A minibinder against the Thermus chromosome partition protein Smc

The surface of Thermus Smc covered by this binder was largely helical: a stretch of leucine, valine, alanine and aromatic side chains, bordered by glutamates and arginines. The 66-residue minibinder laid two helices across it. All structures and changes in binding described here came from computation, not measurement.

Target sequence: MFHWDDDLERRMRAELARREMWEKPLREEIGRLQLEVWRLKQLVQHLQGDKEALRWKVREVLLERAFPEEELLWAKRVLEEAWLELSLMGSERASEVSQLIHHLERIWNARNPRRSISEPPPPEP

Starting binder: LRRRRRRLRRRFRRIFIIISDLLRDIAEEDEDEEDDEEEEEELAEVTFILARKIPALFNRAVAALA

Backbone model:
């Protein structure tokens, strides 16, 4: 009676140790893969943000080249009129128009620092 | 006077085309590419508004030439 109980306990303990020996590396690998998946997801989010920012930079360059200063002002007025009407209608498109207005303002403000750069007194002629 | 007005009209037409193209590009970025026809119909709303507003703004610009 005591002999078979001790033998059974030894066999169970050995089996549990074998399972732990095989399962521990798998759990560790699952943990490493889960961390790698998380890192890749963070990288994807970062790259998608960079892509969006680059697309807006391209749009800003195109806007700046397409519109001289005089046309830029008229383009902004056109967008403001459309934005007002879309906003009164409750259209979701007002947000897109607002983005363009914002970027035209950035282009306009960028041209103003060229004038502000001349504020530091130049060397004497 | 007629030459300056014609030149101004071409300028406003160009403004309309460029803005319409940029708005289309932005809208395409925000959604799946599978529903282009439905997206084009939604963008017609903005294009129609722009087409109505540009003549009034053109008349203001012509008045400023005087």
């Amino acid at each position: 009676m005591f002999h078979w109980d001790d033998d059974l306990e030894r066999r169970m303990r050995a089996e549990l140790a074998r399972r732990e020996m095989w399962e521990k590396p798998l759990r560790e690998e699952i943990g490493r893969l889960q961390l790698e998946v998380w890192r890749l997801k963070q990288l994807v989010q970062h790259l998608q943000g960079d892509k969006e920012a680059l697309r807006w930079k391209v749009r800003e360059v195109l806007l700046e080249r397409a519109f001289p200063e005089e046309e830029l002002l008229w383009a902004k007025r056109v967008l403001e009129e459309a934005w007002l009407e879309l906003s009164l209608m409750g259209s979701e498109r007002a947000s897109e128009v607002s983005q363009l207005i914002h970027h035209l303002e950035r282009i306009w403000n960028a041209r103003n620092p060229r004038r502000s750069i001349s504020e530091p007194p130049p060397p004497e002629p | 006077l007629r030459r300056r007005r014609r030149r101004l009209r071409r300028r406003f037409r160009r403004i309309f085309i460029i803005i319409s193209d940029l708005l289309r590009d932005i809208a395409e970025e925000d959604e799946d590419e599978e529903d282009d026809e439905e997206e084009e119909e939604e963008l017609a709303e903005v294009t129609f508004i722009l087409a109505r507003k540009i003549p009034a703004l053109f008349n203001r610009a012509v008045a400023a030439l005087a």

Each candidate was made by substituting binder residues in the baseline, meaning the best design up to that point.

1. The variant with proline in place of Arg60, modelled with the target, appeared to be a far weaker binder. Arg60, in the second helix, had formed a salt bridge with the target's Glu81, and the candidate could not be placed reliably. Proline removed the charge and probably also distorted the helix, since it lacks a backbone amide hydrogen.

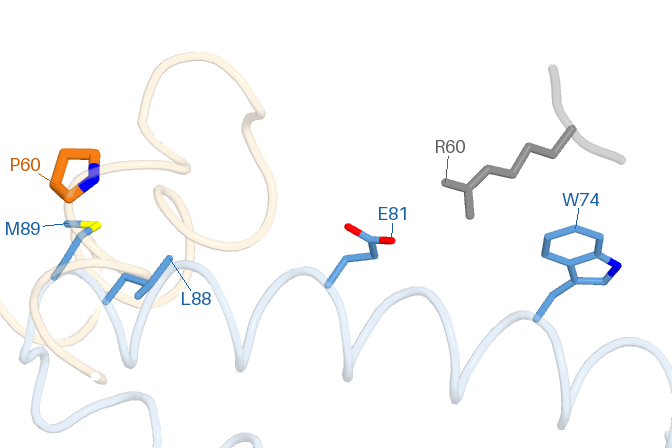
Proline in place of Arg60, laid onto the baseline pose near the target's Trp74 and Glu81, with the old side chain gray, the new one orange and target residues blue. Dashes in these pictures mark polar contacts in a single prediction; the text follows the consensus of the predictions, so the two can differ.

2. The predicted effect of alanine in place of Ile18 was to weaken binding. From the first helix, Ile18 had rested against the target's Ala66 and Phe67. No dependable pose emerged, but a lone methyl group was presumably too small to cover that nonpolar patch.

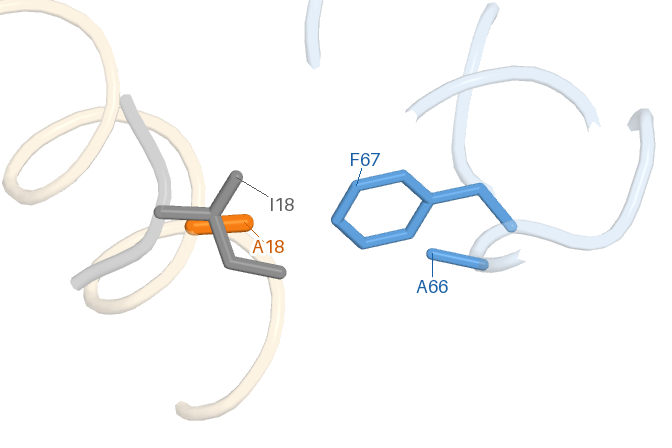
Alanine in place of Ile18, beside the target's Ala66 and Phe67.

3. Introducing lysine in place of Arg11, glycine in place of Ile18 and tryptophan in place of Glu42 decreased the computed affinity. Arg11 had paired with the target's Glu70 and Glu71, and Glu42, in the second helix, with its Arg93. Losing the side chain at binder position 18 was a plausible cause, given the alanine result, but the complex was uncertain and the effects could not be separated.

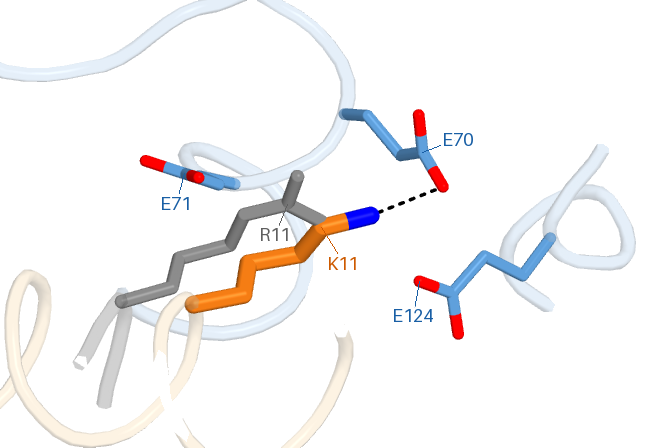
Lysine in place of Arg11, near the target's Glu70 and Glu71.

4. With histidine in place of Leu57, interaction with the target was predicted to be strongly disfavoured. This second-helix leucine had lain among the target's Trp74, Arg77, Val78 and Glu81. The candidate found no convincing position, suggesting that a flat, polar ring was a poor replacement for the aliphatic side chain.

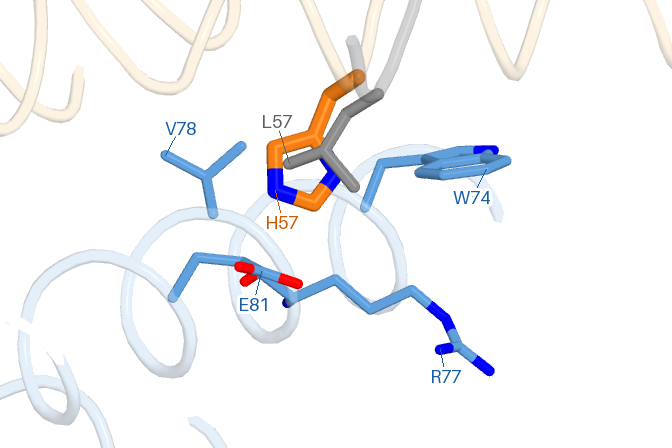
Histidine in place of Leu57, overlaid on the baseline pose among the target's Trp74, Arg77, Val78 and Glu81.

5. The model indicated that valine in place of Ile19, tyrosine in place of Asp25 and histidine in place of Arg60 weakened the interface. In the first helix, Ile19 had contacted the target's Ala75, Val78 and Leu79, while Asp25 had paired with its Arg59. The new geometry was unresolved, though a shorter nonpolar side chain and the loss of charge at binder positions 25 and 60 could each have contributed.

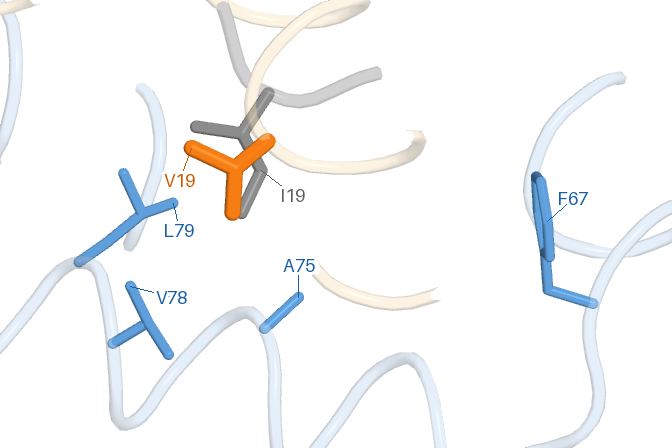
Valine in place of Ile19, with the target's Phe67, Ala75, Val78 and Leu79.

6. Modelled in the complex, the candidate with histidine in place of Ile15, tyrosine in place of Ile26 and tryptophan in place of Ala61 seemed a much weaker binder. Ile15 had met the target's Phe67, Ala75 and Val78; Ile26 its Trp56, Arg59, Glu96 and Leu100; and Ala61 its Trp74. Rings may have crowded these sites, although there was no trustworthy pose to show where.

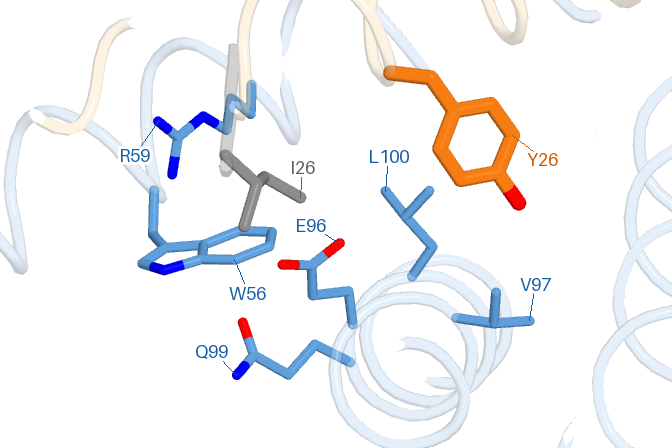
Tyrosine in place of Ile26, superimposed on the baseline pose near the target's Trp56, Arg59, Glu96 and Leu100.

7. What glutamine in place of Asp25, histidine in place of Arg52 and valine in place of Leu57 did to predicted binding was weaken it sharply. The first two removed charges that had paired with the target's Arg59 and Glu85, respectively. Valine, shorter than leucine and less suited to a helix, may also have loosened the packing near the target's Val78. The binder's placement was too uncertain to tell.

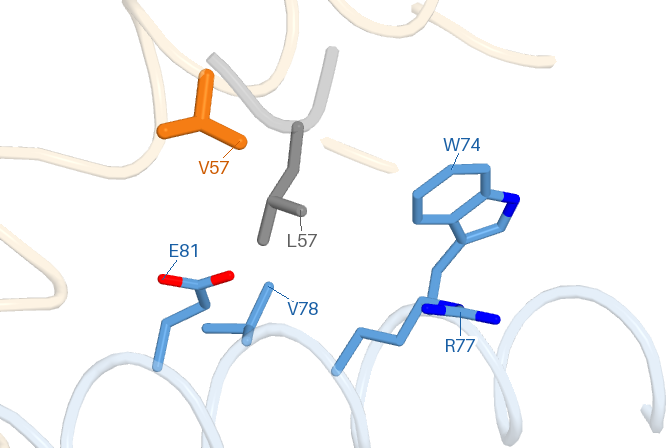
Valine in place of Leu57, laid onto the baseline pose by the target's Trp74, Arg77, Val78 and Glu81.

8. Introducing phenylalanine in place of Leu22 increased the predicted affinity. The leucine, in the first helix, had touched the target's Arg59 and Leu63; the ring kept these and also reached its Leu62 and Leu100. Fuller coverage of this mostly nonpolar site apparently outweighed losses elsewhere, including the salt bridge from binder Lys53 to target Glu81. The binder's Leu8 and Arg11 also gained contact with the target's Trp74. This candidate became the baseline.

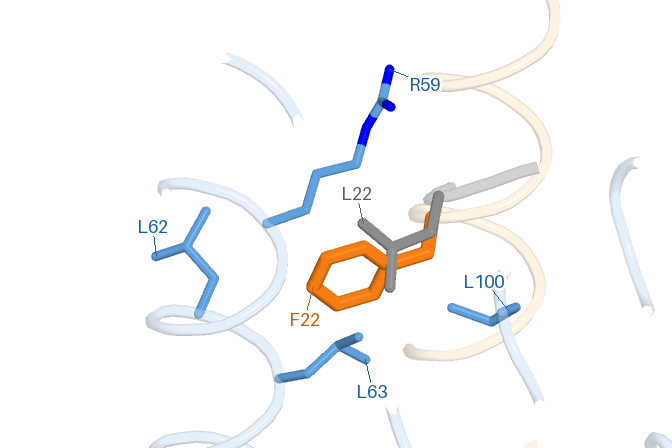
Phenylalanine in place of Leu22, among the target's Arg59, Leu62, Leu63 and Leu100.

9. With phenylalanine in place of Ile26, lysine in place of Glu42 and isoleucine in place of Glu45, binding was expected to be heavily disfavoured. Ile26 had sat against the target's Trp56, Glu42 had paired with its Arg93, and Glu45 had hydrogen-bonded to its Ser91. Crowding, charge repulsion and a lost hydrogen bond were all possible, but no reliable complex was obtained.

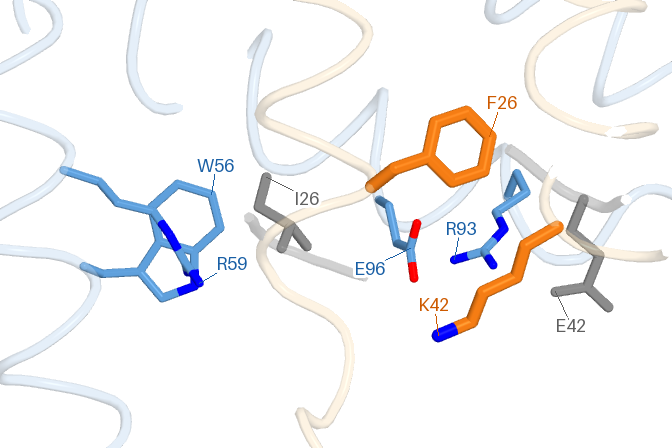
Phenylalanine in place of Ile26 and lysine in place of Glu42, overlaid on the baseline pose with the target's Trp56, Arg59, Arg93 and Glu96.

10. According to the model, alanine in place of Ile19 weakened the interface. Where isoleucine had pressed against the target's Ala75 and Leu79, alanine only grazed Leu79, probably leaving the site underfilled. Among other shifts, the salt bridge between binder Arg11 and target Glu71 disappeared.

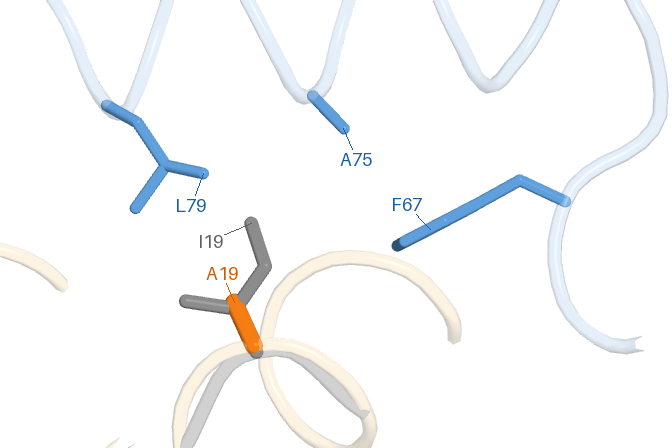
Alanine in place of Ile19, near the target's Phe67, Ala75 and Leu79.

11. The candidate with valine in place of both Ile19 and Phe22, and leucine in place of Ala64, was modelled as a far weaker binder. Ala64 had made no lasting contact, whereas the other two had engaged the target's nonpolar stretch. Shrinking both plausibly cost packing, although the poorly defined complex could not confirm it.

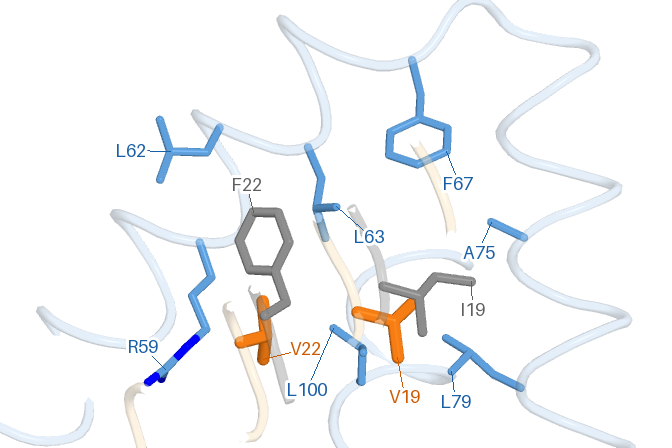
Valine in place of Phe22 and of Ile19, with the target's Leu62, Leu63, Ala75, Leu79 and Leu100.

12. The computed effect of alanine in place of both Val46 and Lys53, with arginine in place of Ala64, was to weaken binding. Along the second helix, Ala46 still met the target's Arg93 but lost its Leu86, Ala53 gave up the salt bridge to its Glu85, and Arg64 found no consistent partner. The lost nonpolar contact may have mattered, but it was not tested alone.

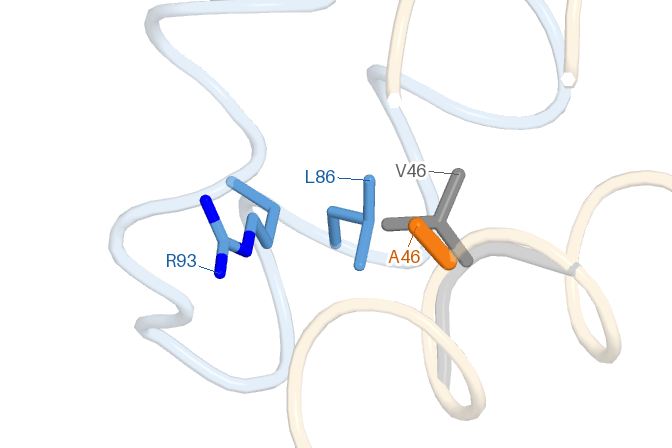
Alanine in place of Val46, beside the target's Leu86 and Arg93.

13. Introducing tyrosine in place of Phe12, leucine in place of Ile18 and valine in place of Leu50 greatly decreased the predicted affinity. Yet Tyr12 still lay on the target's Trp74, Leu18 on its Ala66 and Phe67, and Val50 still skimmed its Val78 and Ala82. The binder's Leu8, Arg11 and Ile15 did lose contact with that tryptophan, but there were gains elsewhere, and the contacts did not readily explain so large a drop.

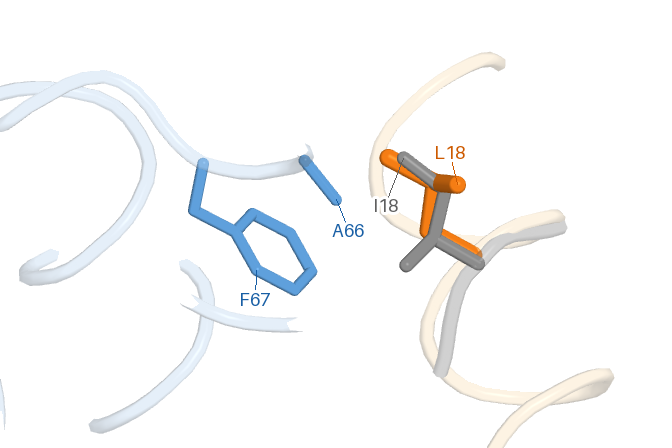
Leucine in place of Ile18, next to the target's Ala66 and Phe67.

14. With glutamate in place of Asp25, isoleucine in place of Leu50 and alanine in place of Lys53, the interaction was predicted to be more favourable. Glu25 kept the salt bridge to the target's Arg59, Ile50 only brushed the surface, and Ala53 touched the target's Glu81 while giving up the pairing with its Glu85. Binder Ala61 regained target Trp74, and binder Glu42 no longer sat near the like-charged target Glu92. Those shifts, or the helix-forming tendency of glutamate and alanine, may have helped. All three substitutions were carried into the new baseline.

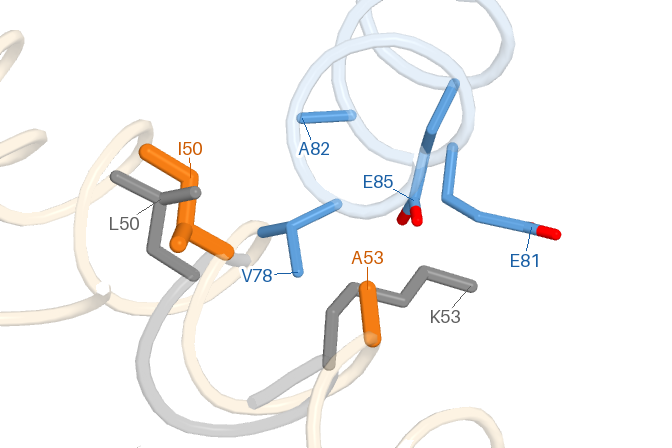
Alanine in place of Lys53 and isoleucine in place of Leu50, near the target's Val78, Glu81, Ala82 and Glu85.

15. In the model, serine in place of Phe12, leucine in place of Ile19 and serine in place of Glu42 severely weakened the interface. Leu19 kept its predecessor's partners and added the target's Phe67. However, Ser12 no longer covered the target's Trp74, and Ser42 touched its Arg93 without a salt bridge, making the serines the likelier causes.

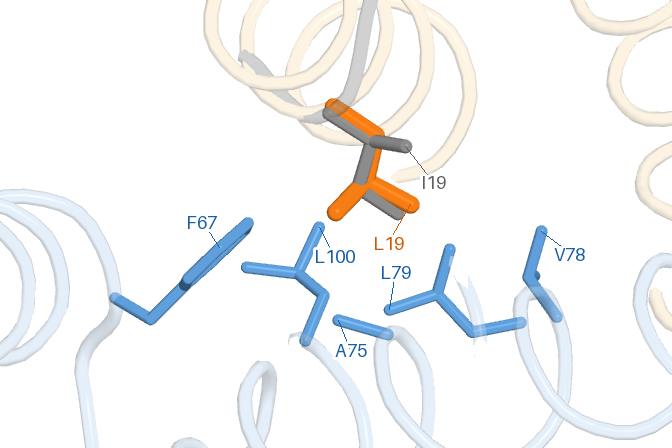
Leucine in place of Ile19, among the target's Phe67, Ala75, Val78 and Leu79.

16. The variant with valine in place of Ile49, modelled with the target, seemed to bind about as well as the baseline. Valine retained the contacts with the target's Ala82, Glu85 and Leu86, so the extra carbon at this second-helix position appeared dispensable. The substitution was not kept.

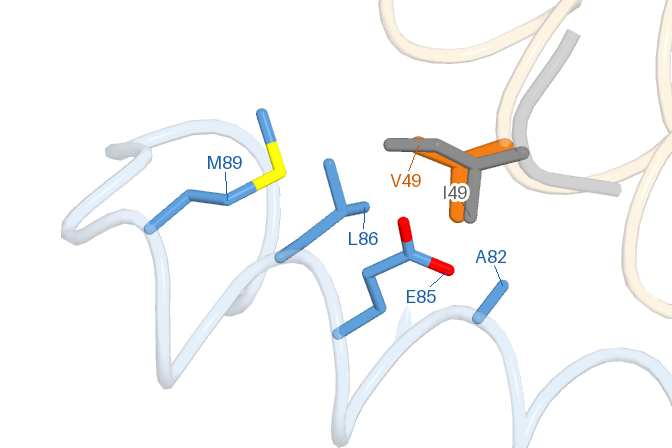
Valine in place of Ile49, with the target's Ala82, Glu85 and Leu86.

17. The predicted effect of lysine in place of Arg11 was to leave binding essentially as it was. Lysine preserved the salt bridge to the target's Glu70 and lay against its Glu71 and Trp74, suggesting that either long, positive side chain would serve. The baseline kept its arginine.

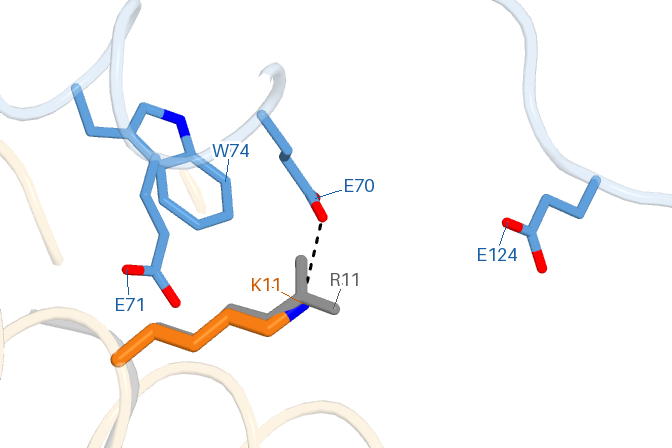
Lysine in place of Arg11, beside the target's Glu70, Glu71 and Trp74.

The best design was candidate 14, with phenylalanine in place of Leu22, glutamate in place of Asp25, isoleucine in place of Leu50 and alanine in place of Lys53. Its interface was modelled with confidence, and it was predicted to bind far better than the starting design.

Final binder: LRRRRRRLRRRFRRIFIIISDFLREIAEEDEDEEDDEEEEEELAEVTFIIARAIPALFNRAVAALA

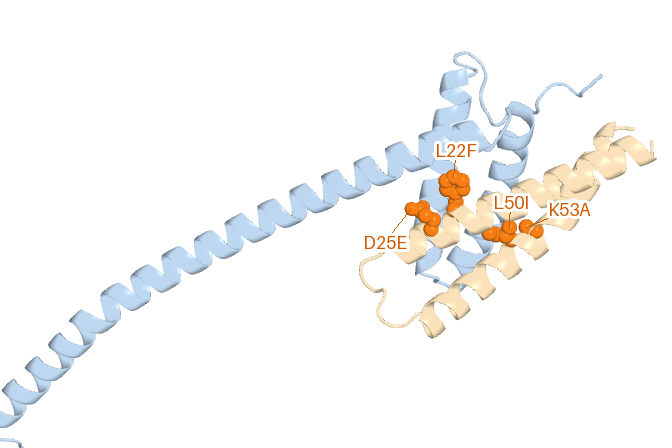
The whole final complex, with the target pale blue, the binder pale orange and side chains that differ from the start as orange spheres.

Against this target, the predictions favoured a well-filled nonpolar face. On the binder's first helix, that meant phenylalanine at position 12 against the target's Trp74, isoleucines at 15, 18, 19 and 26, and phenylalanine at 22, the only substitution that helped on its own. On the second helix it meant leucine at 57, valine at 46 and either isoleucine or valine at 49, while 53 did not need its lysine. Around that face, the favoured designs kept complementary charges: positive at binder positions 11, 14 and 52 for the target's Glu70, Glu71 and Glu85, and negative at 25, 29 and 42 for its Arg59, Arg55 and Arg93. Several of these preferences rested only on contacts or combined substitutions.

The predictions argued most directly against proline at binder position 60, histidine at 57 and alanine at 18 or 19. More tentatively, they discouraged rings at 15 and 26, small side chains at 12, 22 and 46, and loss of the negative charge at 42.